Biochemist: The target is a ThiS family protein from Clostridia: MNITVQLYPPLKFPDGAEYHQLEVKEGLSIGDLLKRLEAEGAFGDYSYQAVFAMVENDVAINDYILKAGQTVKILLRPAGG

The starting antibody Fv, numbered sequentially along each chain, is: VH: QVHLQQSGAELMKPGASVKISCKATGYTFTSSILEWVKQRPGHGLEWLGEIFPIFGLAHYNEKFKGKATFTTDTSSNTAYMQLSSLTSEDSAVYYCSRWDASRGEYYWGQGTSVTVSS VL: DIVMTQATPSIPVTPGESVSISCRSNKSLLDPDGTNELYWFLQRPGQSPRLLIFRASNRASGVPDRFSGSGSGTAFTLRISRVEAADVGIYFCLQGLGSLATFGAGTKLELK

The predicted pose of the binder on its target:
């Protein structure tokens, strides 16, 4: 299934893009997506635990199961927040 | 029912600052993105940016960075936008809005008119 | 930046006619499988915008089926069949892809 992932500065994909359409397996969770993106270098030196995700403009917990065609927005958590 | 209630019209002098509000009801304010939009007669609509209330994070259209400042009060489910160093270019109707993909609905406040007289 | 162009500023219509309103982007708004972040709104005089179509082709709740959206990539169309007097106003598109949302300049639908 296809999803769109948007990274907010300072996060960016390794090619410098702020968004990509990704092909992912059905049943992928937000937590799995964040770990994959960390492994692909999208968070630089930040761990996936330093970010939060919005699915379809609502906050999503790590156990949320993605659906085809959804947009995921990923941002750094503020320091101390 | 989701509702975005904005503060009333403002008549301002050049160089002043103004703060307008958007009170949200009918959904979990802290869990959703809220947007701000500017409408000038003859210039159409401009997206000013968005706020992520869960952490009070704002993301601005670069064109309006330094002009607009977004804040929230999560205890009152209210978003605020402050405009600084007002000029006639800031005279517009300002909207708050929210996209709700699960319902397929885009909610808009009623608009707040800001008039900067020279 | 993604620029949205509505080349036609005004379209005069007679009730009962069908019309099409165009919106074009300078960059692809992604895949046509429902991931195009393209929205259509109607704004009547003195009112807030009202959503008609989301993600290029999906009608919003309460929008009559005489409104339809189509297109993908860089070219999008709002079609209104059997135009009614209540349909007059300004129609504009919005793209929400990336970190900067942008509007088209609008197309006014007005009675002849």
């Amino acid at each position: 299934m296809n999803i769109t992932v948007q990274l907010y500065p300072p996060l960016k994909f390794p090619d410098g893009a702020e968004y990509h359409q990704l092909e992912v397996k059905e049943g992928l969770s937000i937590g799995d997506l964040l770990k994959r993106l960390e492994a692909e270098g999208a968070f630089g030196d930040y761990s996936y635990q330093a970010v939060f995700a919005m699915v379809e403009n609502d906050v999503a917990i790590n156990d949320y199961i993605l659906k085809a065609g959804q947009t995921v927005k990923i941002l750094l958590r503020p320091a101390g927040g | 029912q989701v509702h975005l209630q904005q503060s009333g019209a403002e008549l301002m002098k050049p160089g002043a600052s103004v703060k307008i509000s958007c009170k949200a009801t009918g959904y979990t304010f802290t869990s959703s993105i809220l947007e701000w939009v500017k409408q000038r007669p003859g210039h159409g609509l401009e997206w000013l940016g968005e706020i992520f209330p869960i952490f009070g994070l704002a993301h601005y259209n670069e064109k309006f960075k330094g002009k607009a400042t977004f804040t929230t009060d999560t205890s009152s489910n209210t978003a605020y936008m402050q405009l600084s160093s007002l000029t006639s270019e800031d005279s517009a109707v300002y909207y708050c809005s929210r996209w709700d993909a699960s319902r397929g609905e885009y909610y808009w406040g009623q608009g707040t008119s800001v008039t900067v007289s020279s | 930046d993604i620029v949205m162009t509505q080349a036609t500023p005004s379209i005069p219509v007679t009730p009962g006619e069908s019309v099409s309103i165009s919106c074009r982007s300078n960059k692809s708004l992604l895949d046509p499988d429902g991931t195009n972040e393209l929205y259509w709104f109607l704004q009547r005089p003195g009112q807030s915008p009202r959503l008609l179509i989301f993600r290029a082709s999906n009608r919003a709740s309460g929008v009559p089926d005489r409104f339809s959206g189509s297109g993908s990539g860089t070219a999008f169309t709002l079609r209104i069949s059997r135009v009614e007097a209540a349909d007059v106003g300004i129609y504009f598109c919005l793209q929400g892809l990336g970190s900067l949302a942008t509007f088209g300049a609008g197309t006014k639908l007005e009675l002849k």

Where does it sit?

Structural biologist: On target strands bearing Gln6, Tyr8, Tyr19, Phe52, Met54 and Leu75, and on nearby loops, including Glu56 to Val59. All structures and binding effects here are computed, not measured.

Biochemist: Which way does binding move with heavy-chain Ser31→Asp/Phe55→Tyr and light-chain Leu30→Val/Pro32→Phe?

Structural biologist: Sharply downward, in the prediction. Originally, heavy-chain Ser31 lies against target Val59, and Phe55 against target Phe52, Arg77, Pro78 and Gly81. Neither light-chain residue makes steady contact. The variant has no reliable pose, so the cause is unclear.

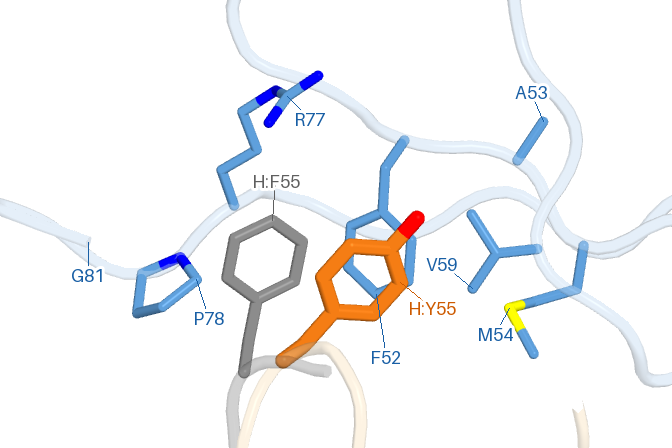
Heavy-chain Phe55→Tyr overlaid on the earlier pose near target Phe52 and Pro78, with the old side chain gray, the new orange and the target blue. Only one of the repeated predictions is pictured each time, with dashes for its possible hydrogen bonds; some don't hold up in repeat predictions, and the text doesn't count them.

Biochemist: How does light-chain Thr35→Ser/Leu97→Gly change binding?

Structural biologist: It erodes predicted binding, leaving the placement uncertain. Thr35 only grazes target Gly69, but Leu97 in CDR-L3 rests on target Tyr19. Glycine removes that hydrophobic side chain, plausibly the larger cost.

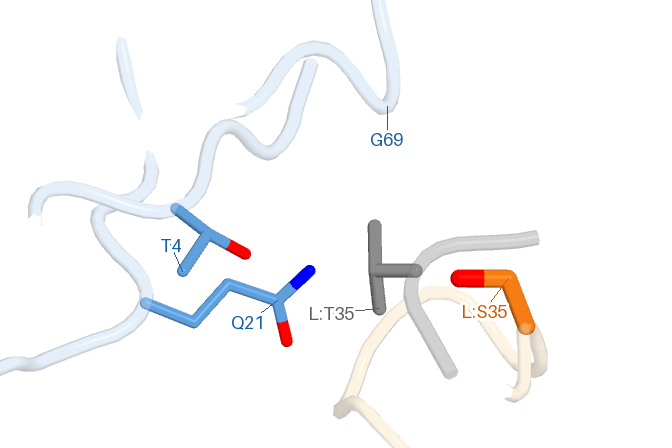
Light-chain Thr35→Ser with target Thr4, Gln21 and Gly69.

Biochemist: Is heavy-chain Phe52→Leu with light-chain Asp31→Thr worse than the running best?

Structural biologist: Yes, predicted to be far worse, with no dependable pose. The binder's Phe52, in CDR-H2, nestles among target Tyr8, Phe52, Met54 and Leu75, which a smaller leucine may cover poorly. Asp31's contact with target Gln21 could also suffer.

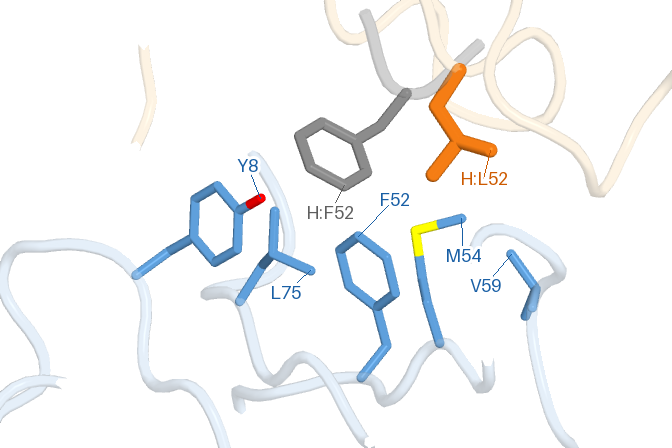
Heavy-chain Phe52→Leu with target Tyr8, Phe52, Met54 and Leu75.

Biochemist: Would dropping heavy-chain Ser31→Met/Ser32→Leu mean missing a better binder?

Structural biologist: No, predicted binding declines and the pose is unresolved. In CDR-H1, Ser31 shares a backbone hydrogen bond with target Val59, and Ser32 hydrogen-bonds to target Asp58. Leucine's side chain cannot do that, which may explain the loss.

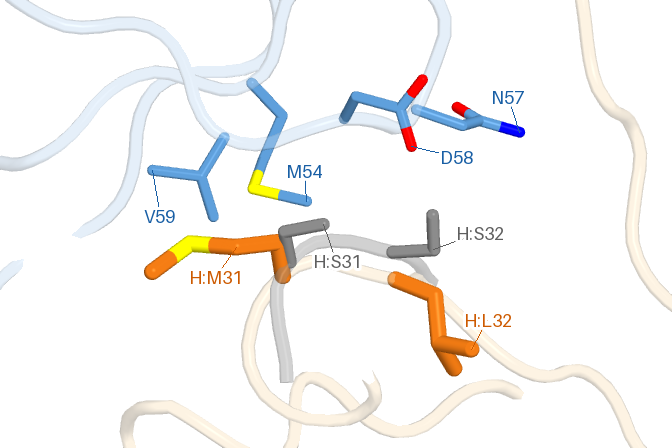
Heavy-chain Ser31→Met/Ser32→Leu overlaid on the earlier pose near target Asp58 and Val59.

Biochemist: Does heavy-chain Phe55→Gly/His59→Arg make the binder stick better?

Structural biologist: No, modelled binding is much worse, and no convincing pose emerges. Glycine removes the side chain covering target Phe52 and Pro78, while arginine replaces the ring lying against target Tyr8. Either could be responsible.

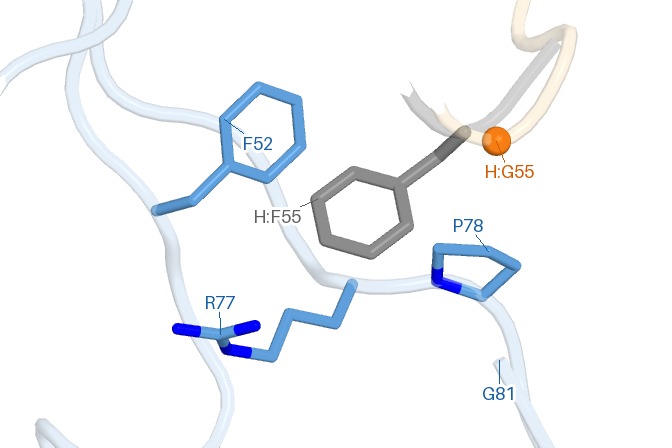
Heavy-chain Phe55→Gly overlaid on the earlier pose near target Phe52, Arg77 and Pro78.

Biochemist: Rate heavy-chain Ser31→Asp/Ile33→Val/Ile54→His with light-chain Leu97→Thr.

Structural biologist: Very harmful, by prediction, with no trustworthy pose. Heavy-chain Ile33 contacts target Met54 and Asn57, Ile54 meets target Phe52 and Val59, and light-chain Leu97 meets target Tyr19. Each becomes smaller or more polar, probably weakening the hydrophobic fit, though Asp31 may contribute.

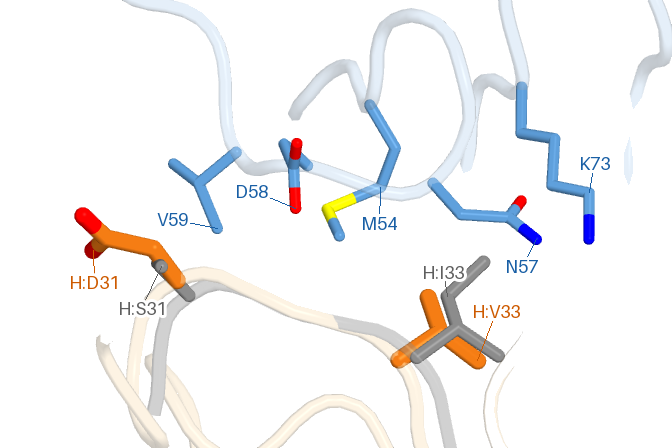
Heavy-chain Ile33→Val/Ser31→Asp with target Met54, Asn57 and Val59.

Biochemist: Where does binding go with just heavy-chain Ser31→Asp/Phe55→Tyr?

Structural biologist: Steeply down in the model, again without a settled pose, so the first trial's light-chain substitutions aren't needed for a large loss. Asp31 may be repelled by target Asp58, or tyrosine's hydroxyl may suit the patch around target Phe52 poorly.

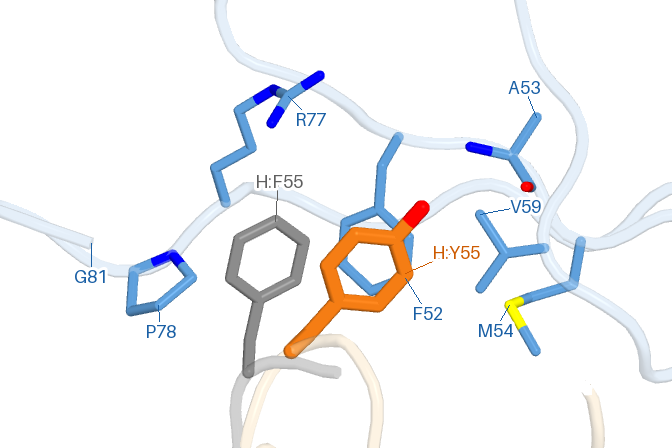
Heavy-chain Phe55→Tyr overlaid on the earlier pose near target Phe52, Val59 and Pro78.

Biochemist: What does heavy-chain Trp99→Gln with light-chain Ser99→Thr do?

Structural biologist: It boosts predicted binding greatly and becomes the running best. In CDR-H3, Trp99 only brushes target Asn57, whereas glutamine hydrogen-bonds to it. Light-chain Thr99 keeps a hydrogen bond to target Glu18 and adds packing against target Tyr8, perhaps through its extra methyl. The backbone bond to target Gln6 shifts from light-chain Gly98 to Gly96. Either substitution could drive the gain.

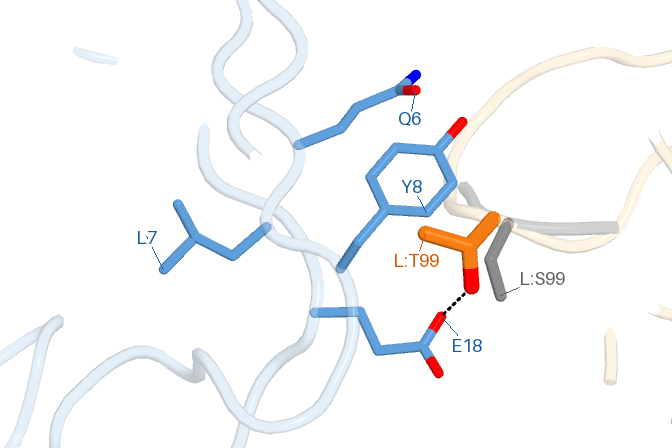
Light-chain Ser99→Thr with target Gln6, Tyr8 and Glu18.

Biochemist: Does heavy-chain Phe52→Met with light-chain Glu37→Asp fall below that running best?

Structural biologist: Yes, far below in the prediction, with its placement in doubt. Flexible methionine may be a poor stand-in for the ring against target Tyr8, Met54 and Leu75. Aspartate may also be too short for Glu37's hydrogen bond to target Thr71.

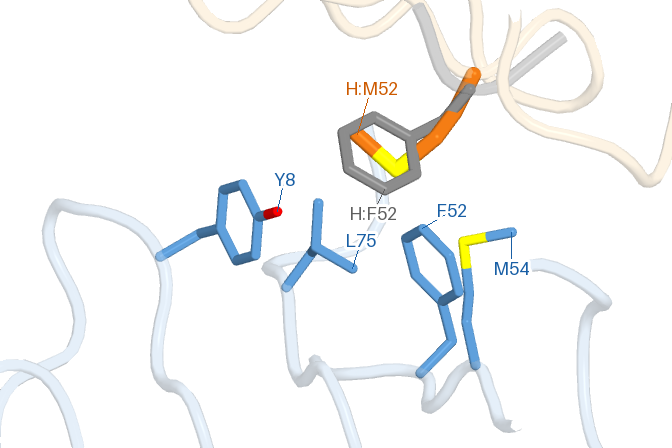
Heavy-chain Phe52→Met with target Tyr8, Met54 and Leu75.

Biochemist: If I skip heavy-chain His59→Gly with light-chain Asp31→Thr, do I miss a better binder?

Structural biologist: No, expected binding falls heavily, and the pose is unreliable. Glycine gives up His59's packing on target Tyr8, and threonine replaces an aspartate now hydrogen-bonded to target Gln21. Both positions also change in earlier large losses, but neither is tested alone.

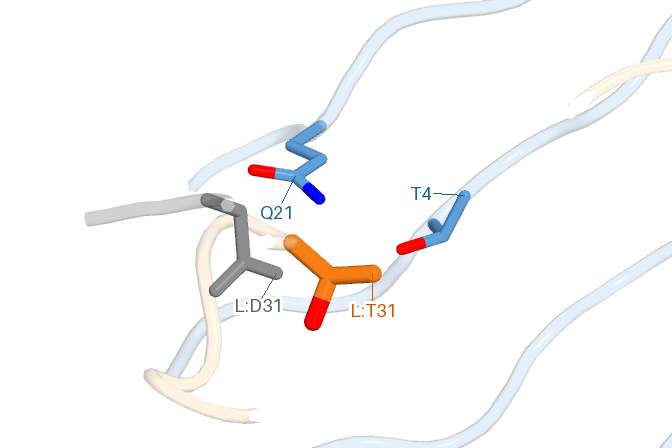
Light-chain Asp31→Thr overlaid on the earlier pose near target Thr4 and Gln21.

Biochemist: Does heavy-chain Ala101→Pro with light-chain Gly96→Ser tighten binding?

Structural biologist: Yes, predicted binding improves, and both carry forward. Ala101 touches target Glu56, while proline reaches target Asn57 too. Ser96 retains the backbone bond to target Gln6. Heavy-chain Gln99 gains a backbone bond to target Asn57, light-chain Leu30 meets target Tyr19, and light-chain Arg55 hydrogen-bonds to target Thr71. Both substitutions restrict backbone freedom, which may steady the loops.

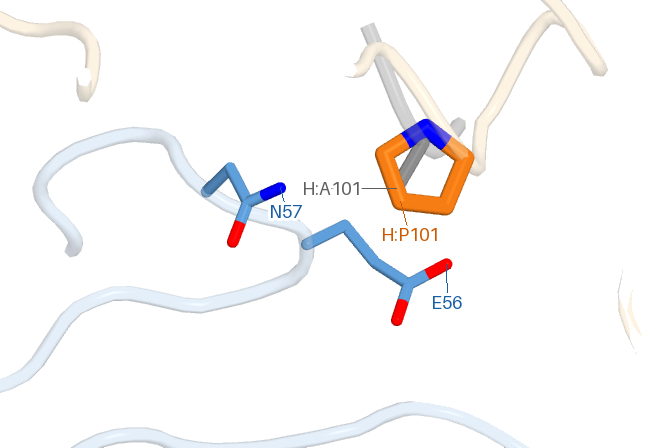
Heavy-chain Ala101→Pro with target Glu56 and Asn57.

Biochemist: How do you rate heavy-chain Ser31→Lys with light-chain Leu97→Ile?

Structural biologist: Beneficial, the prediction says, giving a new running best. Lys31 keeps the backbone bond to target Val59 but loses the packing there. Ile97 stays on target Tyr19 and adds a backbone bond to target Gln6, while light-chain Leu30 leaves that tyrosine. Lysine's charge might suit the acidic loop, though it forms no salt bridge.

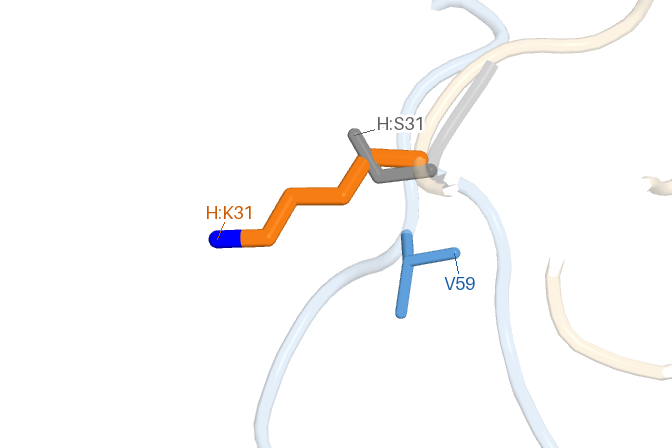
Heavy-chain Ser31→Lys with target Val59.

Biochemist: Which way does heavy-chain Phe55→Leu/Gln99→Trp with light-chain Asp31→Leu/Leu100→Thr move binding?

Structural biologist: Upward in the model, and all four are kept. Light-chain Asp31 by now scarcely reaches target Gln21, whereas leucine packs against target Thr4, Tyr19 and Gln21, a plausible source of the gain. Light-chain position 100 makes no steady contact either way.

Heavy-chain Leu55 still covers target Phe52 and Pro78 but leaves Arg77, so a ring seems dispensable. Restored Trp99 keeps only the backbone bond to target Asn57, suggesting glutamine isn't essential. Heavy-chain Ser32 switches from target Asp58 to the Asn57 backbone, and heavy-chain His59 picks up target Pro9.

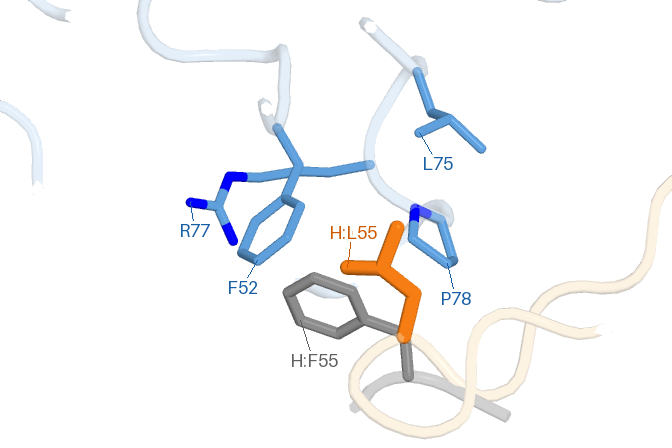
Heavy-chain Phe55→Leu with target Phe52, Arg77 and Pro78.

Biochemist: What is the effect of heavy-chain Leu57→Gln with light-chain Pro32→Ala?

Structural biologist: It erodes predicted binding severely. Heavy-chain position 57 trades target Leu75 for Pro78, though heavy-chain Leu55 now reaches that leucine. Ala32 stays against target Gln21 and adds a backbone bond. These contacts don't explain such a loss; a polar amide on a hydrophobic patch, or a looser CDR-L1, might.

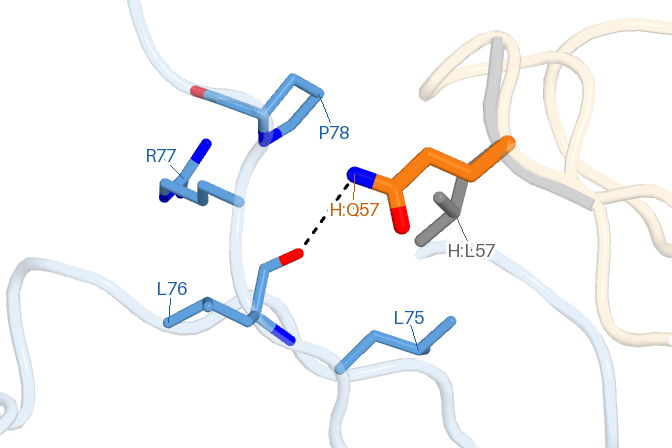
Heavy-chain Leu57→Gln with target Leu75 and Pro78.

Biochemist: Is heavy-chain Ser32→Arg/Ser102→Thr worse than the running best?

Structural biologist: No, they're predicted to be comparable, so the running best stands. Arg32 swaps serine's hydrogen bond to the target Asn57 backbone for packing and a salt bridge with target Asp58, perhaps an even trade. Position 102 skims target Glu56 either way.

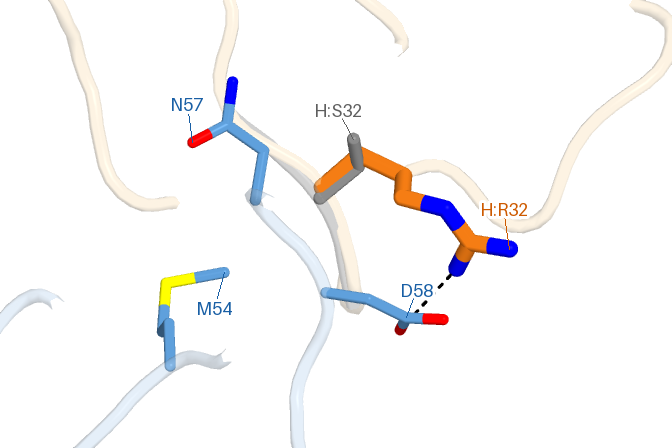
Heavy-chain Ser32→Arg with target Asn57 and Asp58.

Biochemist: Which design is best overall?

Structural biologist: The one with heavy-chain Ser31→Lys/Phe55→Leu/Ala101→Pro and light-chain Asp31→Leu/Gly96→Ser/Leu97→Ile/Ser99→Thr/Leu100→Thr. It has a confidently modelled interface and is predicted to bind far better than the start: VH: QVHLQQSGAELMKPGASVKISCKATGYTFTKSILEWVKQRPGHGLEWLGEIFPILGLAHYNEKFKGKATFTTDTSSNTAYMQLSSLTSEDSAVYYCSRWDPSRGEYYWGQGTSVTVSS VL: DIVMTQATPSIPVTPGESVSISCRSNKSLLLPDGTNELYWFLQRPGQSPRLLIFRASNRASGVPDRFSGSGSGTAFTLRISRVEAADVGIYFCLQSIGTTATFGAGTKLELK

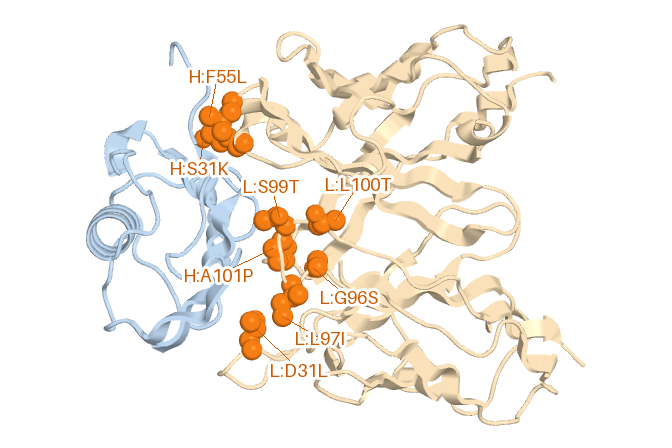
The whole final complex, target pale blue and binder pale orange, with side chains that differ from the start as orange spheres.

Biochemist: So what does this target want?

Structural biologist: The predictions favor hydrophobic cover over target Tyr8, Phe52, Met54 and Leu75: heavy-chain Phe52 and His59 as rings, and Ile33, Ile54, Leu55 and Leu57 as aliphatic neighbors. On the light chain, they favor Leu31 and Ile97 against target Tyr19, Thr99 between target Tyr8 and Glu18, and CDR-L3 backbone bonds to target Gln6.

Heavy-chain Pro101 fits against target Glu56 and Asn57. Salt bridges persist from heavy-chain Glu50 and Arg98 and light-chain Arg55 to target Lys73, Asp58 and Glu56, respectively, though none is varied.

The predictions disfavor aspartate at heavy-chain 31, replacing heavy-chain Phe52 or His59, and putting glycine or polar groups in place of hydrophobic contacts. Every trial combines substitutions, so each single-position preference remains an inference.